# Side-chain replacements in a nanobody against a Lachnotalea sporulation protein

The target is a sporulation protein from Lachnotalea sp. AF33-28, and the sequence used here may represent one domain of it.

Target sequence: MIKGGAALFDAVQIYMNGNQSLYIENYKGLIHYTDQLIRIQAKKYKISVVGQELNIAAYTNEEMQITGFITDIRFEY

The binder is a nanobody (VHH) of 117 residues, starting from this sequence: QVQLAESGGGLVQPGGSLRLSCSASGGISSLDSVGWYRQAPGKQRELVASILLNLGDLTNYADSVKGRFTISRDNVEKRVYLEMNNLKPEDTAVYYCNAARGLSEYWGQGTQVTVSS

Predicted structure:
Amino acid sequence: MIKGGAALFDAVQIYMNGNQSLYIENYKGLIHYTDQLIRIQAKKYKISVVGQELNIAAYTNEEMQITGFITDIRFEY
Amino acid sequence: QVQLAESGGGLVQPGGSLRLSCSASGGISSLDSVGWYRQAPGKQRELVASILLNLGDLTNYADSVKGRFTISRDNVEKRVYLEMNNLKPEDTAVYYCNAARGLSEYWGQGTQVTVSS
Repeated sequence: MIKGGAALFDAVQIYMNGNQSLYIENYKGLIHYTDQLIRIQAKKYKISVVGQELNIAAYTNEEMQITGFITDIRFEY
Repeated sequence: QVQLAESGGGLVQPGGSLRLSCSASGGISSLDSVGWYRQAPGKQRELVASILLNLGDLTNYADSVKGRFTISRDNVEKRVYLEMNNLKPEDTAVYYCNAARGLSEYWGQGTQVTVSS
């Protein structure tokens, strides 16, 4: 067991392939969706993905893939 | 420019119910999303519920309110509601309507909800 494992269970995992593909796991929900801004609720913060031609290419209960030209990822409390 | 107005707050006993309403100048049909946030004294503002108007009314709820609160929109596109049932003292807070259109975000002035014996 990794020390600090409780914190890992609460954390969103983000993986990026360059600035055009982003995968998100362990989120609570999608709260805003346009081609310039996608906002995701995590347990204790929100994640704002800003860019152009943004699209959610995959969306399940467990994972999300965002594609497009990503310029900013912001963590907001 | 969108202006939001909340209504429906007040004082209620534990176990009671309230329905909050959020209206937008020009109606809600041009908005992409609406949410309800709350802030209790000494605490950070938190999401309570949200609805994605541009995505089939997809909803989200904070874990603390699931099964007790319901977010919805009216059938004439004027208001978004937060129906709050089985209210508890820990639900006491100022409740804010939040809306977004594209990159623009708008906030109401807030309405007080107090749950007390």

The site on the target consists mostly of strand residues: Lys28 through Thr34, together with Leu37, Arg39, Gln41 and Lys46. The loop residues Asp35, Gln36, Lys44 and Tyr77 complete it. Numbering is sequential along each chain and follows no antibody scheme.

All structures and outcomes here are predictions, with no measured affinities behind them. Each variant is made from the best design so far, called the incumbent, and is compared with it.

## A100L

Replacing Ala100 in the binder's CDR3 with leucine has a neutral predicted effect. Both side chains rest against target His32, so the extra carbons find no new partner. Binder Glu105 also comes close to target Glu76, a pairing of like charges that might offset any gain. The starting design remains the incumbent.

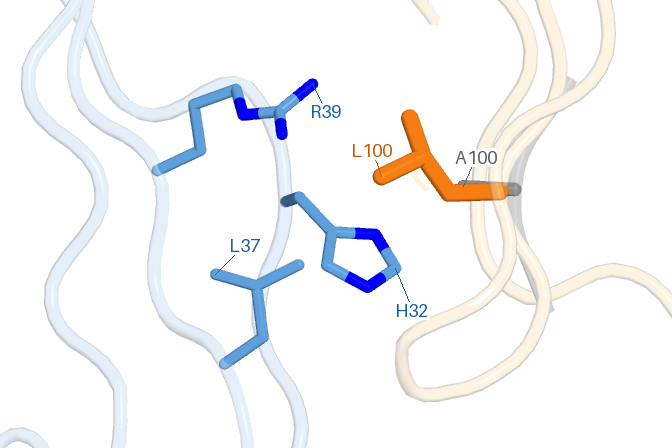
A100L, with the old side chain in gray, the new one in orange, and target His32, Leu37 and Arg39 in blue. Throughout, dashed lines are the polar contacts of just the one model drawn; the text follows the consensus of the predictions, so the two can differ.

## L103V

Shortening CDR3 Leu103 to valine gives a positive predicted effect. Leucine lies against target Gln36 and Leu37, whereas valine reaches only Gln36. The contacts alone do not explain the gain, although a compact, beta-branched residue may fit this part of the loop more easily. L103V is carried forward.

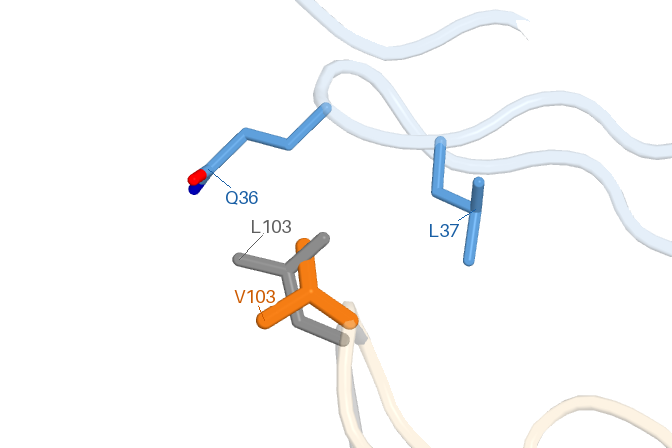
L103V beside target Gln36 and Leu37.

## L52F

With phenylalanine in place of CDR2 Leu52, the predicted effect is strongly negative. The leucine nestles against target Leu30, Ile31 and His32, in the middle of the site, and the variant cannot be placed reliably on the target. Both residues are hydrophobic, which suggests that the size or flat shape of the ring is the problem. Leu52 stays.

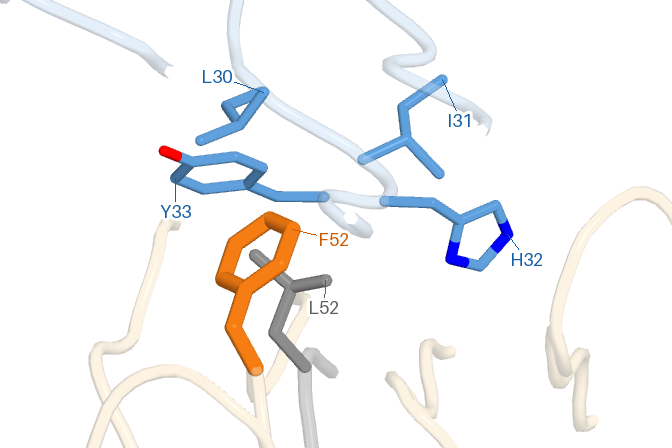
L52F with target Leu30, Ile31, His32 and Tyr33.

## D32L

The predicted effect of changing binder Asp32, in CDR1, to leucine is also strongly negative. The aspartate sits against target His32 and Thr34, while the leucine variant yields no dependable model of the complex. These polar neighbours may suit a carboxylate better than a hydrocarbon, even though the aspartate has no modelled hydrogen bond to them. The replacement is dropped.

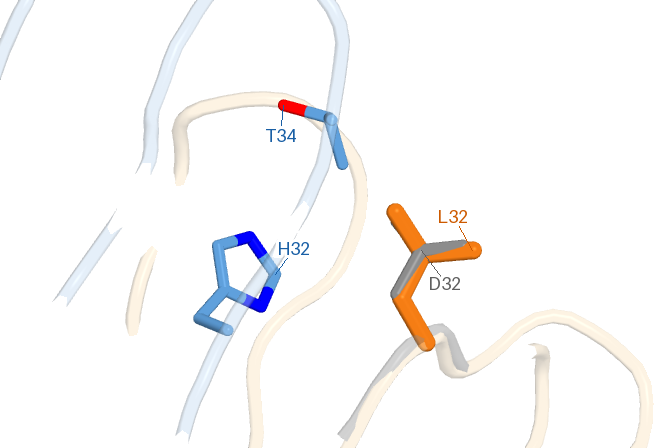
D32L laid onto the earlier design's pose, near target His32 and Thr34.

## N54T

Threonine replaces Asn54 in CDR2, with a large negative predicted effect. The asparagine forms a hydrogen bond to the backbone of target Tyr33, and without it the binding arrangement becomes uncertain. Threonine can form hydrogen bonds too, but its shorter, branched side chain probably cannot reach the same partner at a suitable angle. Asn54 is kept.

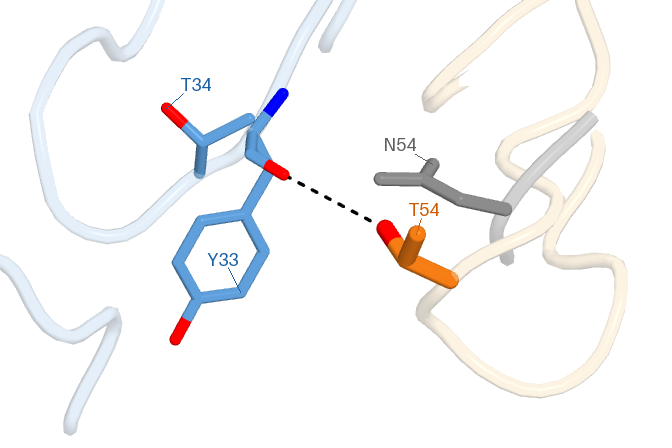
N54T next to target Tyr33 and Thr34.

## S50P

For proline in place of CDR2 Ser50, the predicted effect is positive. Proline keeps the contact that serine makes with target Ile31, and binder Leu47, in the framework, now touches Ile31 as well. Elsewhere, binder Tyr37 loses its hydrogen bond to target Lys46.

A small nonpolar ring plausibly complements the isoleucine better than a hydroxyl does, and proline may also steady the backbone. The incumbent now carries L103V+S50P.

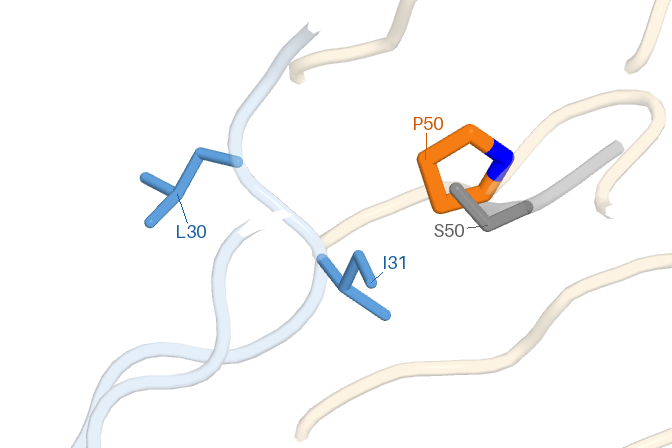
S50P alongside target Leu30 and Ile31.

## N54R

Arginine at binder position 54 has a strongly negative predicted effect. It removes the asparagine that bonds to the main chain of target Tyr33, and no trustworthy pose emerges. Arginine is rich in hydrogen-bond donors, but they sit at the end of a long, flexible chain, so their placement is a likely difficulty. The incumbent stands.

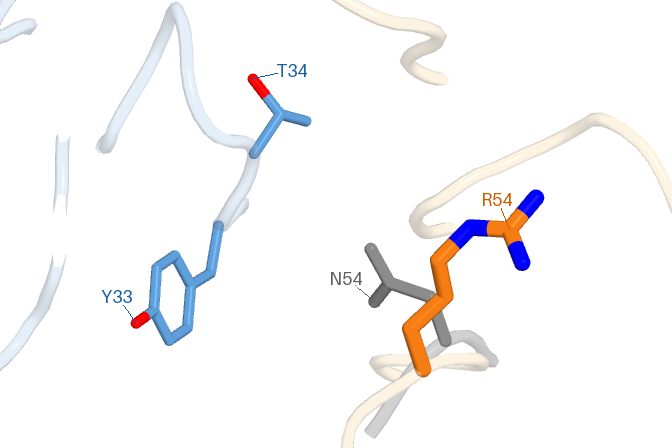
N54R with target Tyr33 and Thr34.

## L52D

When binder Leu52 becomes aspartate, the predicted effect is negative by a wide margin. The incumbent's packing against target Leu30, Ile31 and His32 gives way to a complex too uncertain to interpret. Aspartate branches much as leucine does, but burying its charge on this largely nonpolar patch would probably be costly. The variant is set aside.

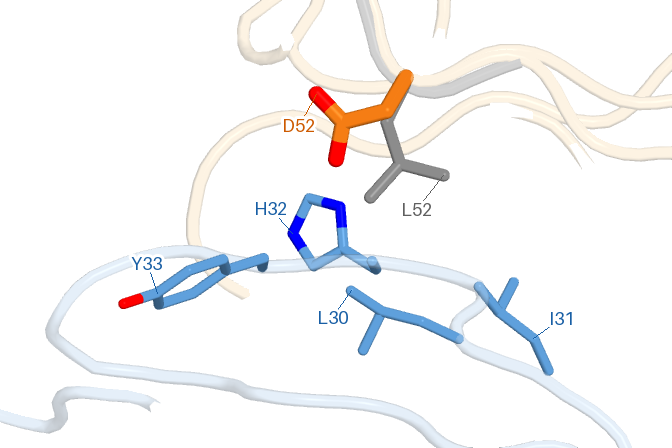
L52D superimposed on the earlier design's pose, with target Leu30, Ile31, His32 and Tyr33.

## L52T

Threonine at binder position 52 likewise gives a strongly negative predicted effect. Where leucine fits closely against target Leu30, Ile31 and His32, the shorter threonine only grazes them. Taken with phenylalanine and aspartate, this suggests that the position needs nonpolar character, reach and shape together. Leucine is retained.

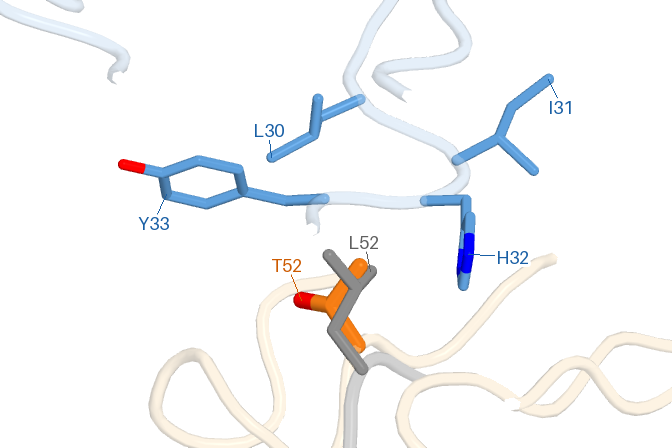
L52T facing target Leu30, Ile31, His32 and Tyr33.

## N54M

A large negative predicted effect follows the replacement of binder Asn54 with methionine. The thioether is a poor substitute for the amide that bonds to the backbone of target Tyr33, and the variant has no well-defined placement. The results for threonine, arginine and methionine all point to a need for that particular bond. Asparagine stays.

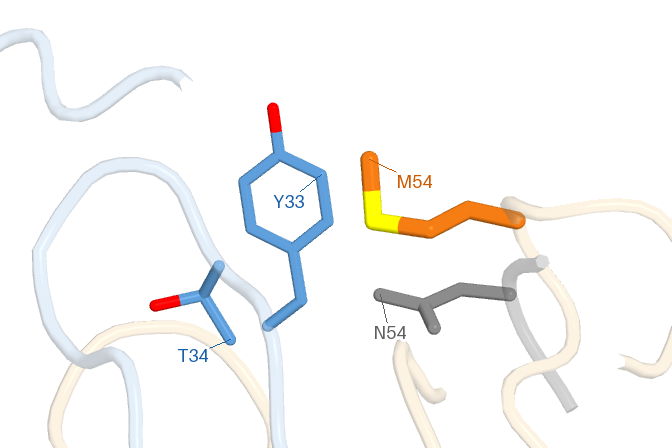
N54M near target Tyr33 and Thr34.

## S33D

Changing binder Ser33, in CDR1, to aspartate has a negative predicted effect. Like serine, aspartate forms a hydrogen bond to target His32, and it also presses against that residue. Binder Asp63 gains a salt bridge with target Lys28 relative to the incumbent, but binder Ala100 loses its contact with His32.

The larger, charged group may disturb the fit around the histidine. Added contacts need not make a better design, and this replacement is not kept.

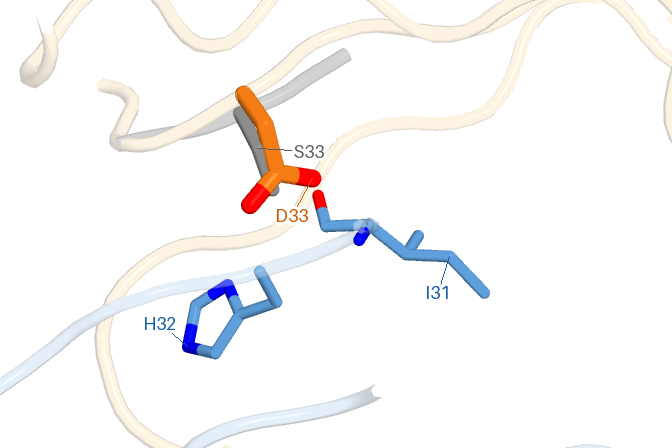
S33D beside target Ile31 and His32.

## N54T

Threonine is tried at binder position 54 again, now with Pro50 present, and the predicted effect is still strongly negative. With the asparagine's hydrogen bond to the target Tyr33 backbone removed, the pose is once more unreliable. The proline earlier in CDR2 does not appear to relax the need for asparagine, and the incumbent is unchanged.

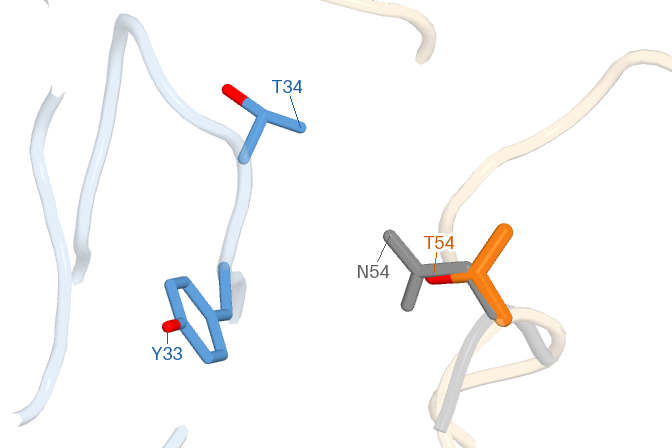
N54T shown against target Tyr33 and Thr34.

## G102N

Asparagine takes the place of Gly102 in CDR3, and the predicted effect is positive. Glycine offers only a hydrogen bond from its backbone to target His32. Asparagine preserves that bond, adds one to target Thr34 and lies against target Gln36.

A short, neutral amide seems well matched to this polar end of the strand, where it extends the interface while the existing bond holds. G102N joins L103V+S50P in the incumbent.

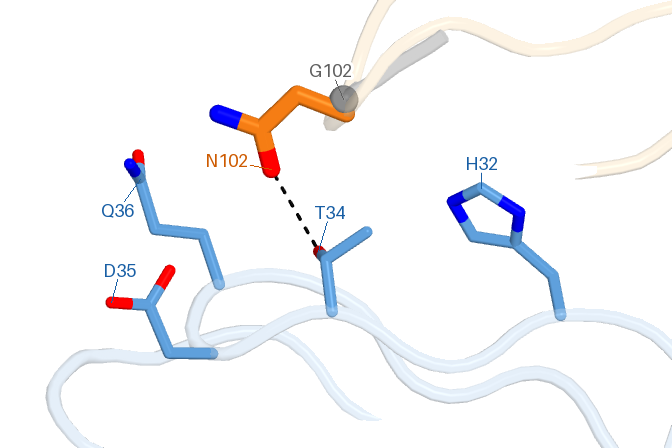
G102N with target His32, Thr34, Asp35 and Gln36.

## P50E

Exchanging binder Pro50 for glutamate produces a strongly negative predicted effect. Proline sits against target Ile31, whereas the glutamate variant finds no convincing orientation on the target. A longer side chain that needs water around its charge is probably a poor neighbour for the isoleucine. Pro50 remains.

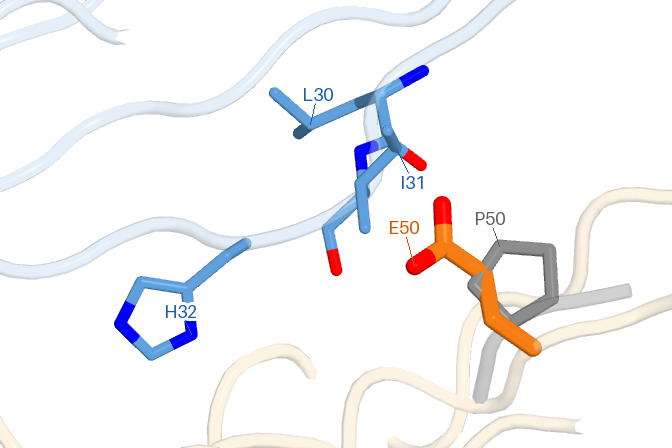
P50E laid onto the earlier design's pose, beside target Leu30, Ile31 and His32.

## S33R

The predicted effect of arginine at binder position 33 is large and negative. In the incumbent, serine both touches target His32 and forms a hydrogen bond to it, but the variant's model is too doubtful to assign contacts. Since aspartate, with the opposite charge, is also unfavorable, limited room is a plausible shared cause. Serine is kept.

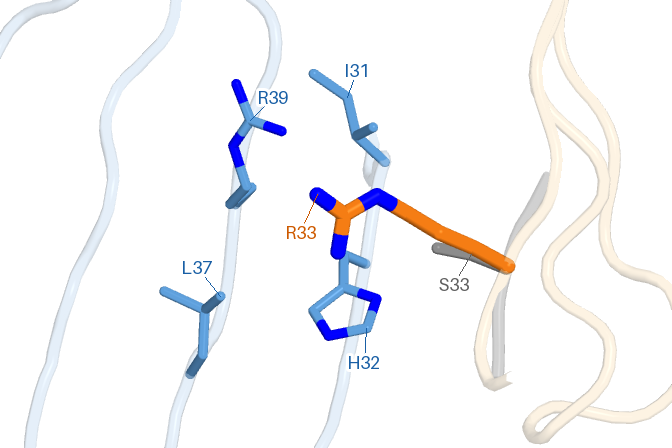
S33R overlaid on the earlier design's pose, with target Ile31, His32, Leu37 and Arg39.

## L58F

Phenylalanine in place of CDR2 Leu58 is neutral in its predicted effect. The leucine only brushes target Leu30, while the ring reaches target Tyr59. This position seems to lie at the rim of the interface, where extra bulk is tolerated but earns little. The incumbent keeps Leu58.

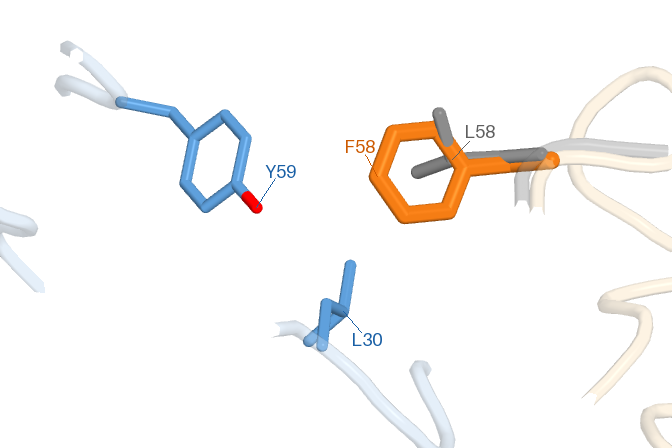
L58F near target Leu30 and Tyr59.

## S33E

With glutamate replacing binder Ser33, the predicted effect is strongly negative. The serine's close, hydrogen-bonded fit to target His32 gives way to an unresolved binding mode. Glutamate has the charge of aspartate but is a methylene longer, and its setback is larger, which supports the inference that space here is tight. The variant is discarded.

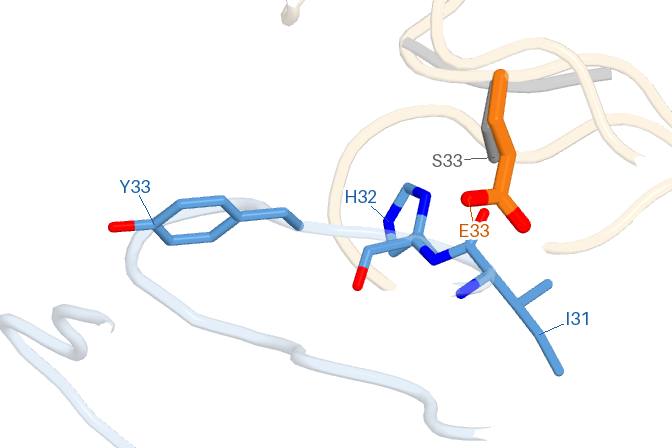
S33E placed on the earlier design's pose, with target Ile31, His32 and Tyr33.

## L55W

Enlarging CDR2 Leu55 to tryptophan has an essentially neutral predicted effect. Leucine contacts target Tyr33, and the indole keeps that contact while spreading onto target Leu30 and Tyr59. There appears to be room for the ring, but the contacts do not explain why broader coverage brings no gain. L55W is not carried forward.

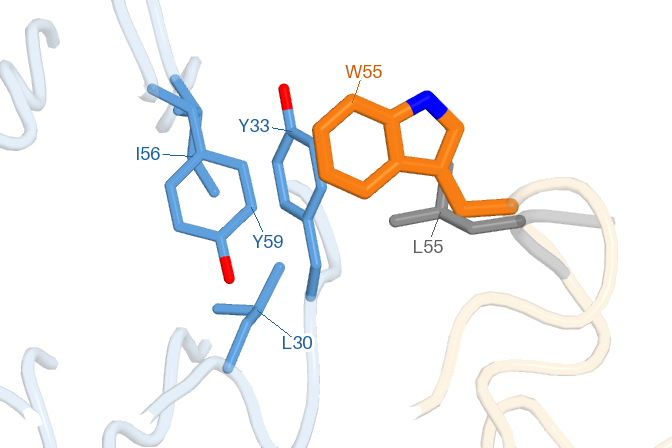
L55W among target Leu30, Tyr33, Ile56 and Tyr59.

## P50R

Arginine replaces binder Pro50, with a strongly negative predicted effect. It keeps proline's contact with target Ile31 and adds a hydrogen bond to that residue's backbone. Binder Glu105 also gains a salt bridge with target Lys46, while binder Leu47 loses its contact with Ile31.

The new polar bonds apparently fail to repay the cost of a long, charged side chain at a nonpolar spot, a reading that also fits the glutamate result. Proline stays.

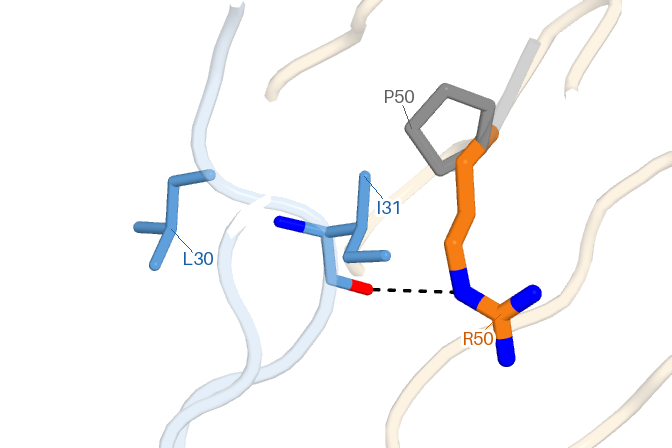
P50R next to target Leu30 and Ile31.

## S50P+G102N+L103V

The best design overall carries S50P+G102N+L103V and has this sequence: QVQLAESGGGLVQPGGSLRLSCSASGGISSLDSVGWYRQAPGKQRELVAPILLNLGDLTNYADSVKGRFTISRDNVEKRVYLEMNNLKPEDTAVYYCNAARNVSEYWGQGTQVTVSS

Relative to the starting design, the combined predicted effect is strongly positive, and the interface is modelled with confidence.

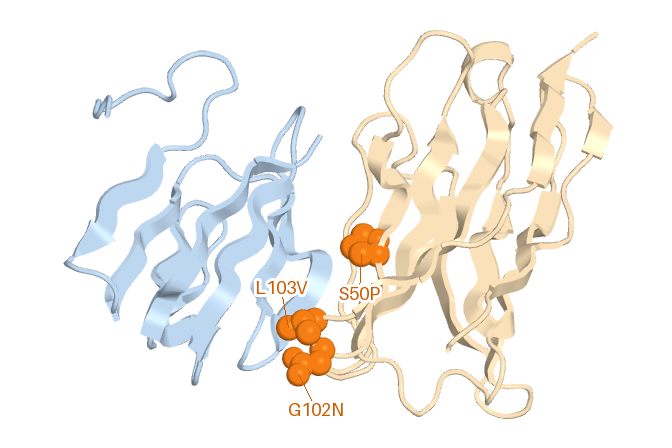
The whole final complex, with the target in pale blue, the binder in pale orange and the side chains of S50P+G102N+L103V as orange spheres.

## What this target wants from a binder

The predictions favor a close fit along the target strand from Leu30 to Thr34. Around target Ile31, they prefer modestly sized nonpolar side chains, namely binder Pro50 and Leu52, supported by Leu47. Around target His32, Tyr33 and Thr34, they prefer short polar ones. Binder Ser33 bonds to the histidine, Asn54 to the tyrosine's backbone, and Asn102 to the threonine and, through its own backbone, the histidine. Binder Asp32 rests alongside, and at position 103, next to target Gln36, valine is favored over leucine.

The final model also has salt bridges from binder Asp63 to target Lys28 and from binder Glu105 to target Arg39. Binder Asn60 bonds to the backbone of target Leu30, and binder Tyr37 touches target Lys46. No variant replaces these residues, so their importance is untested. Binder positions 55, 58 and 100 accept the larger hydrophobic residues tried, without predicted benefit.

The predictions argue against long, charged side chains at binder positions 33 and 50, and even against aspartate at 33. They also disfavor leucine at 32, an aromatic ring or a short polar group at 52, and giving up the asparagine at 54. At the centre of this site, they reward side chains of matching size and polarity more than they reward additional contacts.